Nanobody edits against a DUF5071 domain-containing protein

An exposed phenylalanine, on a helix beside a tyrosine and a tryptophan, marked the site on the target, a DUF5071 domain-containing protein from Planctomycetota. Every structure and every effect on binding came from a predictive model, and none was measured.

Target sequence: MAIDVREHLPRDKFDIANAEALIALGHPAVSPVLPDLLEWLQDCNWPVSKPIGDFLTTLPNEMAPLIWTVLRGNDHVWKYWCIFRLISTMPADTAEQFRSELARLAEDPTETERQEELHEVAKDALNVLWPSDGG

Starting nanobody: EVQLVESGGGLVQPGGSLRLSCVGSGRSLSLYFVGWYRQAPGQEPEFLARIRKTGKTEYADSVKGRFTISRDLAKSTVYLQMDYLKPEDTAVYYCNALLFGTAENAWGQGTQVTVSS

Computed backbone of the complex, before any changes:
């Protein structure tokens, strides 16, 4: 019988116990709720976002298409944290798909992207993922 | 890794002010997001304020207008100025440093703030 992993979705930003229960089930059991888990990274100030973020960094290939949904949207704070916590920690081969968009953010941000400092976090991610020679 | 030590807590009357300090050692705080959190007994931890490595600040709605985060990178110190303190501000206050692109998440041991008449 399939376990309904949705019963363990965090009920609020303080619900670390349910977050940890989902993490313990792991991939692939949690695949149906990965989009829901990503929503908790909208603000890494929330206590629940730390264990969720740490877990999602272990699933770069599964998270990449979900991160694209965020990047195509309008929530610049969420984009900031996706770049900060997830893209920047990916293996370089998985991160390569984001390289062109990170470069655009770094060099040609819109005004609202600049206000949220997406250019700054994009520069940081580019430097970590593809460092210049001599490091 | 960075080591953090909070100070500046104490007993203050309602309406009073305190300035907390978070001193970092081991690495420059310039590479970190540094934030302040608090936890009262029997309560969940609460985010208060954060300063990004660029200097951009963010505040929880509950303290906006009363609390101010700032930093002095030369002294490797981040401050939390707390004004108009209320009894519900009573808690242990922690600073936290988060390093970009890693799981590094350093916490201090905390400093007690007590607001009581």
């Amino acid at each position: 019988m399939a376990i309904d992993v949705r019963e363990h979705l965090p009920r609020d930003k303080f619900d670390i116990a349910n977050a940890e229960a989902l993490i313990a089930l792991g991939h692939p059991a949690v695949s149906p709720v990965l989009p829901d888990l990503l929503e908790w990274l909208q603000d890494c100030n929330w206590p629940v976002s730390k264990p969720i973020g740490d877990f999602l960094t272990t699933l770069p290939n599964e998270m990449a298409p979900l991160i694209w949904t965020v990047l195509r949207g309008n929530d610049h704070v969420w984009k900031y944290w996706c770049i900060f916590r997830l893209i920047s920690t990916m293996p370089a081969d998985t991160a390569e798909q984001f390289r062109s968009e990170l470069a655009r953010l770094a060099e040609d941000p819109t005004e609202t992207e600049r206000q949220e400092e997406l250019h700054e976090v994009a520069k940081d991610a580019l430097n970590v993922l593809w460092p210049s020679d001599g490091g | 890794e960075v080591q953090l030590v909070e100070s500046g807590g104490g007993l203050v009357q309602p309406g009073g002010s305190l300035r907390l300090s978070c001193v970092g050692s081991g690495r420059s705080l310039s590479l970190y997001f540094v934030g302040w959190y608090r936890q009262a007994p029997g309560q969940e931890p609460e985010f208060l304020a954060r300063i990004r490595k660029t200097g951009k600040t963010e505040y929880a709605d509950s303290v906006k207008g009363r609390f101010t985060i700032s930093r002095d990178l030369a002294k490797s110190t981040v401050y939390l100025q707390m004004d108009y303190l209320k009894p519900e501000d009573t808690a242990v206050y922690y600073c936290n440093a988060l390093l970009f692109g890693t799981a590094e998440n350093a916490w201090g041991q905390g400093t007690q703030v007590t607001v009581s008449s």

Residues were numbered sequentially along each chain, not by an antibody scheme. At the start, the binder's CDR1 and CDR3 loops met that phenylalanine, F84, while CDR2 faced the target's acidic E116 and E117. This nanobody was the first working design, and each mutant was made from and compared with the working design of the moment.

1. The first mutant combined K53->H in CDR2 with F100->E in CDR3. K53 had formed a salt bridge with target D124, and F100 had rested against target F84, S88, V121, D124, A125 and V128. The mutant was less likely to bind, by the model, and was dropped. No reliable pose emerged. Weakening the salt bridge and putting an acid on a largely nonpolar patch could both have contributed.

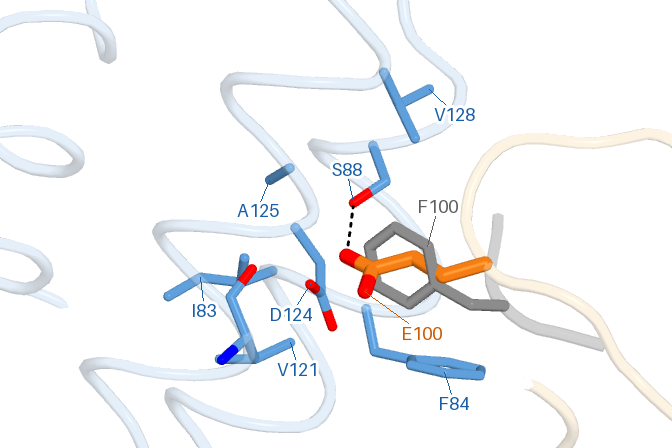
F100->E is shown near target F84, D124 and V128, with the old side chain gray, the new one orange and target residues blue. Each close-up shows one of several predicted models, with close polar atoms joined by dashes; the text counts only contacts that most of the models share.

2. R52->N in CDR2 came with T102->V in CDR3. R52 had lain against target Y80, hydrogen-bonded to the E116 backbone and formed salt bridges with E116 and E117; T102 had only grazed target T89. Inferior by the score, the pair was discarded. The model could not place it confidently, perhaps because a short, neutral asparagine cannot replace arginine's charge pairing.

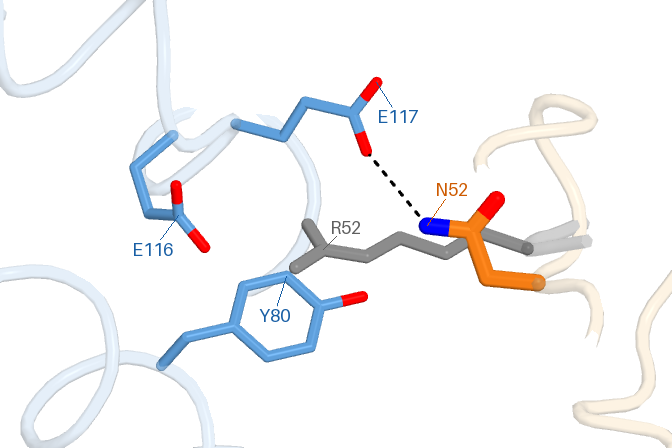
R52->N is shown with target Y80, E116 and E117.

3. F100->I alone replaced the ring that spanned the target patch from F84 to V128. By the model, this mutant was more likely to bind, and it became the working design. I100 kept target F84, S88, D124 and A125 but no longer reached V121 or V128. A compact aliphatic group may have fitted between the helices more comfortably than a rigid ring.

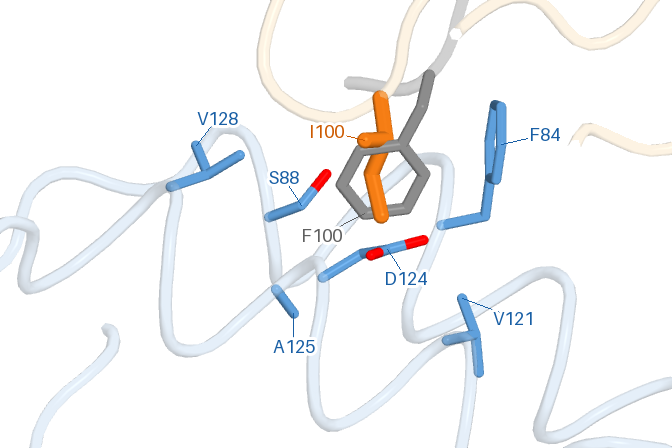
F100->I is shown among target F84, S88, D124 and A125.

4. F33->L in CDR1 was paired with I100->S. F33 had touched target W81 and F84, and I100 the patch around F84 and A125. The mutant was inferior by the score and was set aside. L33 held only W81 and S100 only F84, suggesting too little nonpolar cover. Elsewhere, binder Y37 gained a hydrogen bond to target N45, and binder E44 approached the like-charged target D12.

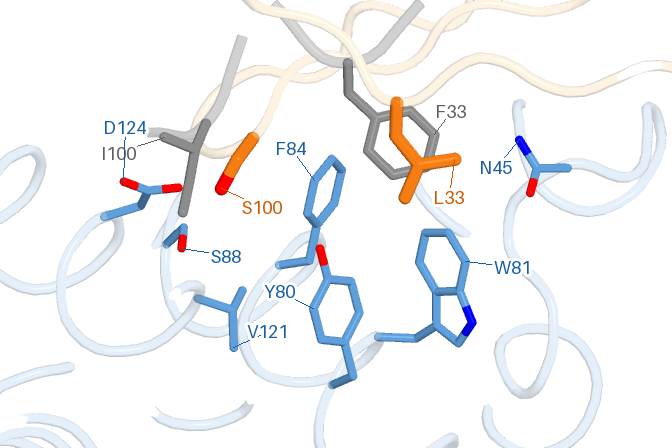
I100->S and F33->L are shown with target W81, F84 and S88.

5. G101->R changed a CDR3 glycine whose backbone had hydrogen-bonded to target S88. The model made this mutant far less likely to bind, so glycine stayed. No dependable pose was found; a long side chain may have had no room against the helix.

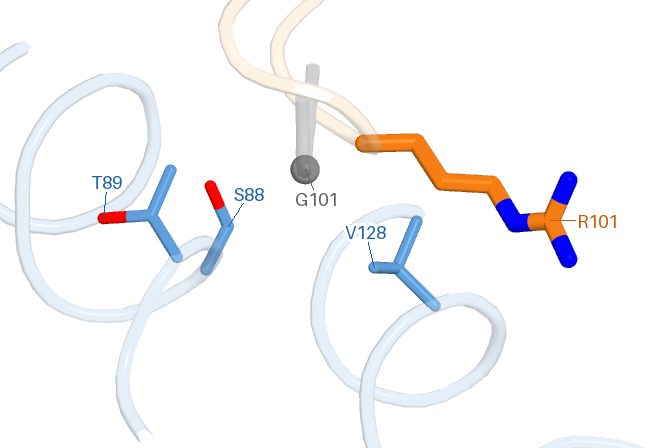
G101->R is overlaid on the working design's pose near target S88, T89 and V128.

6. G101->D put an acid at the same contact with target S88. It was far inferior by the score and was rejected, again without a reliable pose. Since both charges had fared badly, size or backbone flexibility seemed the likelier cause.

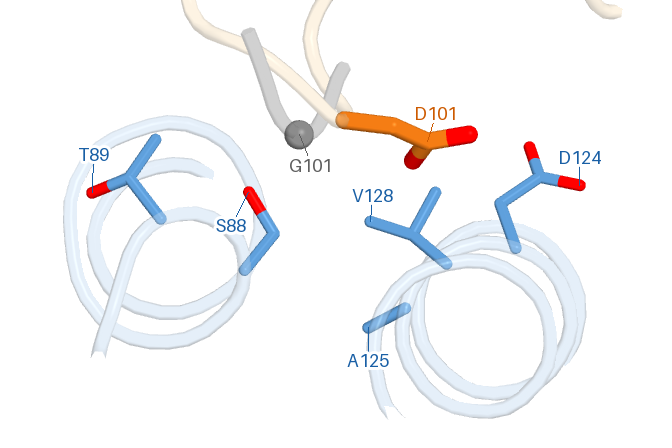
G101->D is overlaid on the working design's pose near target S88, D124 and V128.

7. F33->L was made alone, at the CDR1 contact with target W81 and F84. It proved superior by the score and was carried forward. L33 touched both rings, so the contacts did not explain the gain. The result pointed to serine as the likely liability in mutant 4.

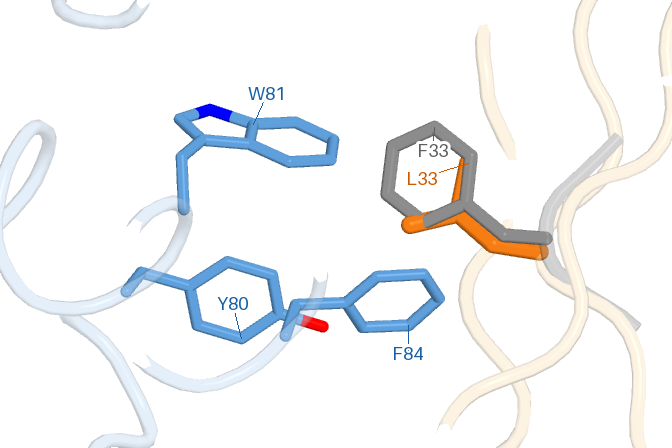
F33->L is shown with target Y80, W81 and F84.

8. L98->V and G101->N altered two CDR3 contacts, L98 against target F84 and G101 bonded to target S88. Binding was far less likely, by the model, and neither edit was kept. V98 touched target N45 and F84, while N101 met S88, T89 and V128 without the backbone hydrogen bond. Binder E44 and K53 lost their packing against target F14 and D124, respectively, suggesting that the binder had shifted.

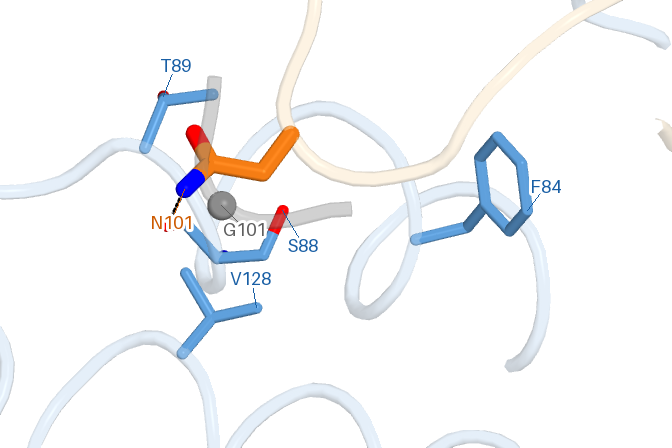
G101->N is shown with target S88, T89 and V128.

9. R52->Y accompanied L99->P in CDR3. R52 had engaged target Y80, E116 and E117, whereas L99 had merely brushed target F84. This mutant was far inferior by the score and was dropped. Y52 kept Y80 but lost both glutamates, and P99 stayed marginal. The missing charge was a plausible cause, though proline might also have strained the loop.

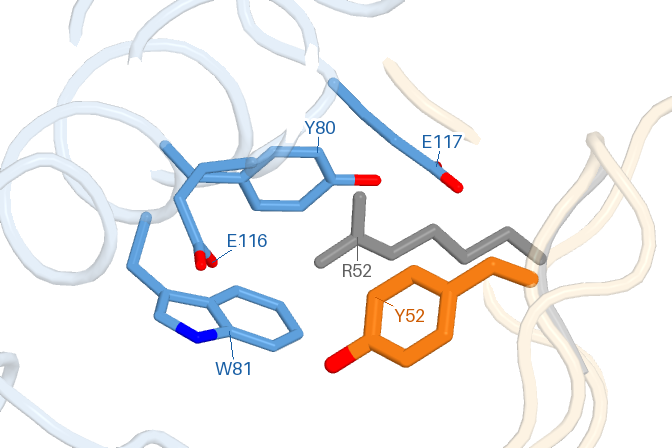
R52->Y is shown with target Y80, E116 and E117.

10. R50->H in CDR2 was combined with A103->V in CDR3. R50 had hydrogen-bonded to target N45 and touched W81; A103 had no lasting contact. More likely to bind, by the model, the mutant became the working design. H50 kept both contacts, V103 reached target T57, and target K50 gained packing from binder Y37 and a hydrogen bond from binder N96. The broader interface probably helped, but neither edit was isolated.

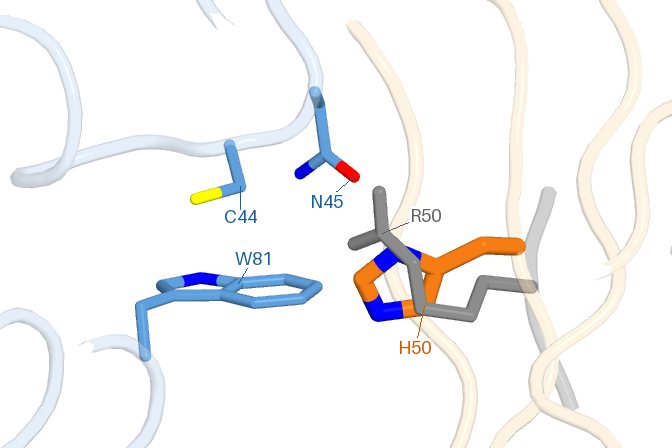
R50->H is shown with target C44, N45 and W81.

11. R52->E reversed the charge facing target E116 and E117, while N96->Y replaced the CDR3 partner of target K50. The result was far inferior by the score and was discarded. The binder took a different pose, with E52 lacking a stable contact and Y96 against target P28 and A29. Repulsion between the acids may have disfavored the original site.

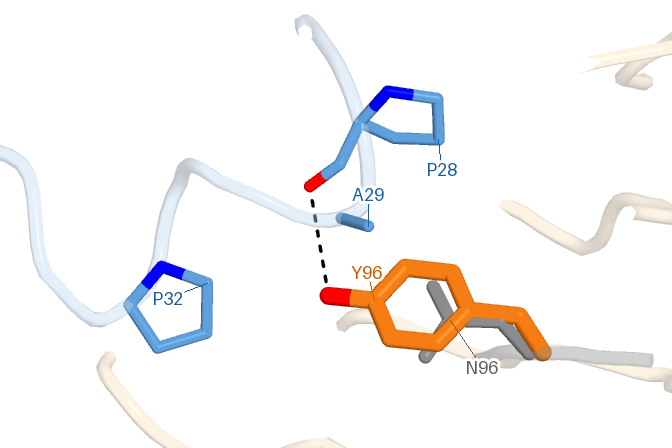
N96->Y is shown near target P28, A29 and P32, with the earlier binder overlaid on the mutant's pose.

12. K53->I and I100->K changed the salt bridge to target D124 and the nonpolar contact beside target F84. By the model, the mutant was far less likely to bind, and it was not kept. Its placement was uncertain. As in mutant 1, either the lost ion pair or a charge on the nonpolar patch could have been responsible.

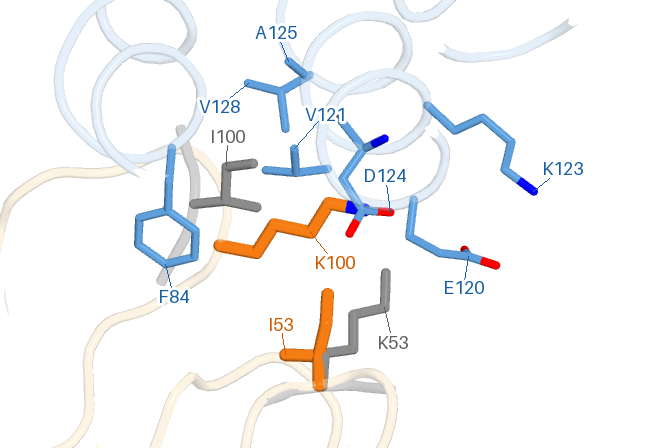
I100->K and K53->I are overlaid on the working design's pose near target F84, E120 and D124.

13. I100->Y came with T102->S. I100 had touched target F84, S88, D124 and A125, and T102 had skimmed target T89. The pair was far inferior by the score and was rejected. Y100 kept only F84 and hydrogen-bonded to target Y80; S102 stayed peripheral. Binder K56 and V103 gained contacts, but binder N96 and G101 lost their hydrogen bonds, suggesting that the bulky phenol had displaced CDR3.

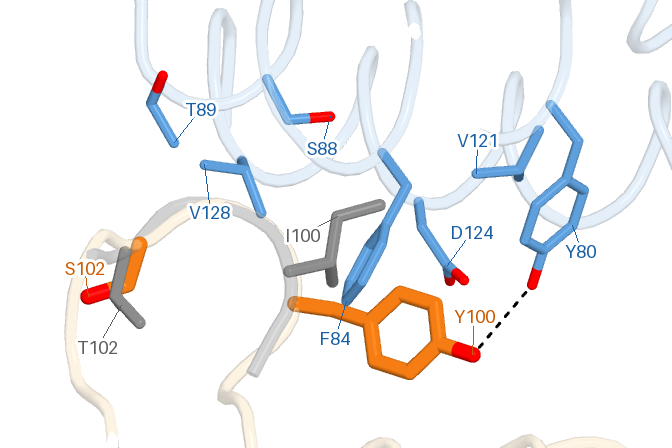
I100->Y and T102->S are shown with target Y80, F84, S88 and T89.

14. G101->A added just a methyl group at the backbone contact with target S88. The mutant was less likely to bind, by the model, and glycine was retained. A101 kept the hydrogen bond and touched target S88 and V128, but contacts from binder Y37 and N96 to target K50, and from binder E44 to target F14, disappeared. Even a methyl apparently nudged the binder, at less cost than larger groups.

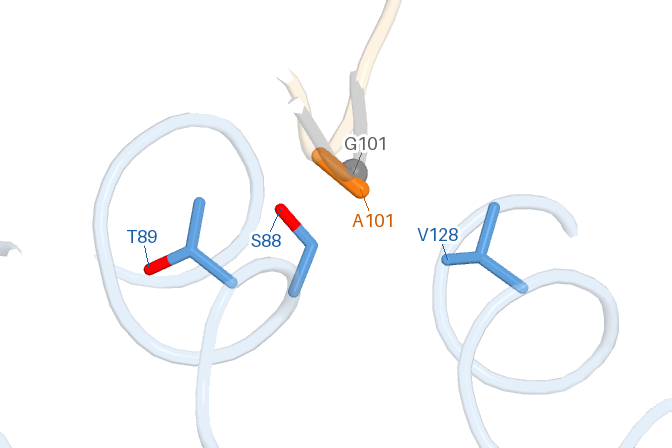
G101->A is shown with target S88, T89 and V128.

15. L33->M and R52->T edited the contact with target W81 and F84 and the salt bridges to target E116 and E117. Inferior by the score, this mutant was set aside. M33 added target Y80, while T52 scarcely reached Y80 or E117. A new salt bridge from binder K56 to target E116 seemingly did not compensate for the arginine.

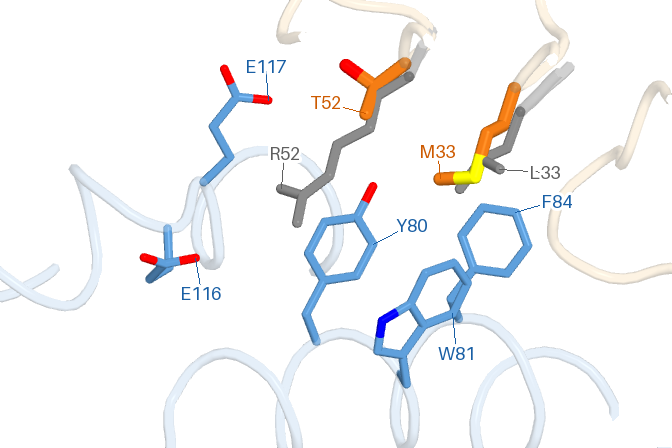
L33->M and R52->T are shown with target Y80, W81, F84, E116 and E117.

16. H50->M was paired with I100->L. H50 had engaged target N45 and W81, and I100 target F84, S88, D124 and A125. The mutant was superior by the score and became the working design. M50 only rested against N45, and L100 traded A125 for V128. Binder Y37, L98 and N105 gained packing against target P47, R85 and D54, respectively. Better overall seating may have outweighed the lost hydrogen bond, though the edits' shares were unknown.

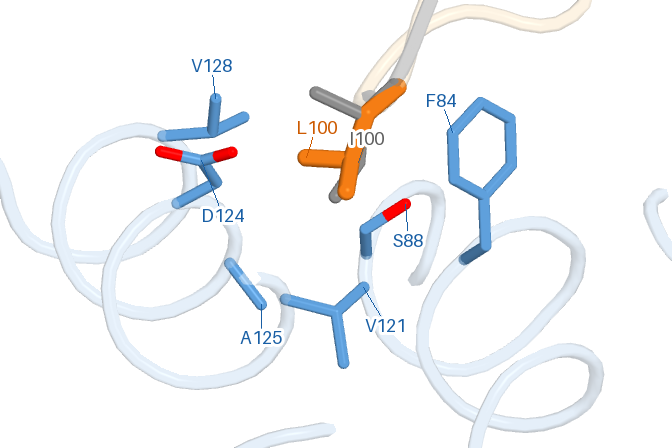
I100->L is shown with target F84, S88, D124 and V128.

17. L99->I and N105->R both lay in CDR3, where L99 had grazed target F84 and N105 had hydrogen-bonded to target D54. The model rated binding far less likely, and both edits were dropped. I99 remained marginal. R105 formed a salt bridge with D54 but pressed against the positive target K50, and binder Y37 lost its hold on target N45 and P47. Crowding and repulsion probably outweighed the new ion pair.

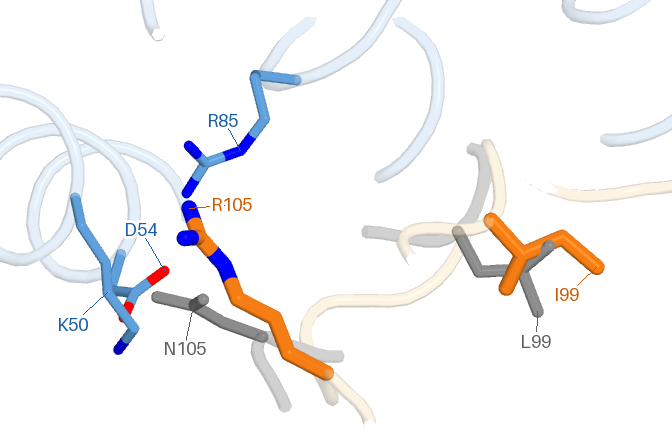
N105->R and L99->I are shown with target K50, D54 and R85.

The best design overall was mutant 16, carrying F33->L, R50->M, F100->L and A103->V relative to the start. It was far superior to the start by the score, and its interface was predicted with confidence.

Final sequence: EVQLVESGGGLVQPGGSLRLSCVGSGRSLSLYLVGWYRQAPGQEPEFLAMIRKTGKTEYADSVKGRFTISRDLAKSTVYLQMDYLKPEDTAVYYCNALLLGTVENAWGQGTQVTVSS

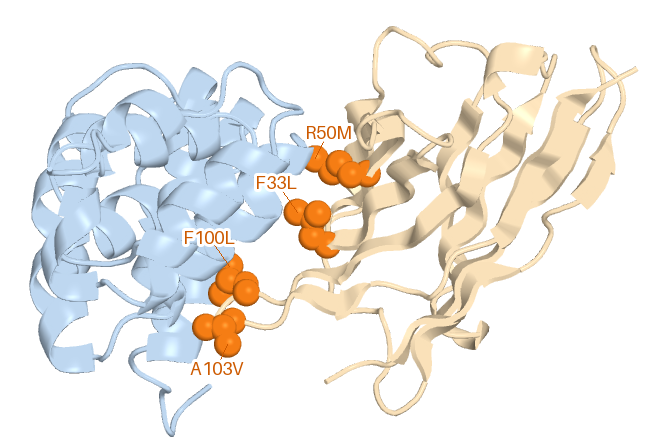
The final complex is shown with the target pale blue, the binder pale orange and the side chains that differ from the start as orange spheres.

The predictions favored medium-sized aliphatic side chains around target F84: leucine at binder position 33, and leucine or isoleucine at 100, alongside the retained L98. They favored glycine at 101, its backbone bonded to target S88, over every replacement tried. They also favored keeping binder R52 against target E116 and E117 and binder K53 against target D124, although these two were only ever changed alongside other edits. Position 50 accepted histidine or methionine, while binder Y37, N96 and N105 supplied neutral hydrogen-bonding groups to target N45, K50 and D54. The changes to avoid, by the model and mostly on the evidence of paired edits, were a side chain at 101, a charged or polar residue at 100, loss of positive charge at 52 or 53, and a bulky cation beside target K50.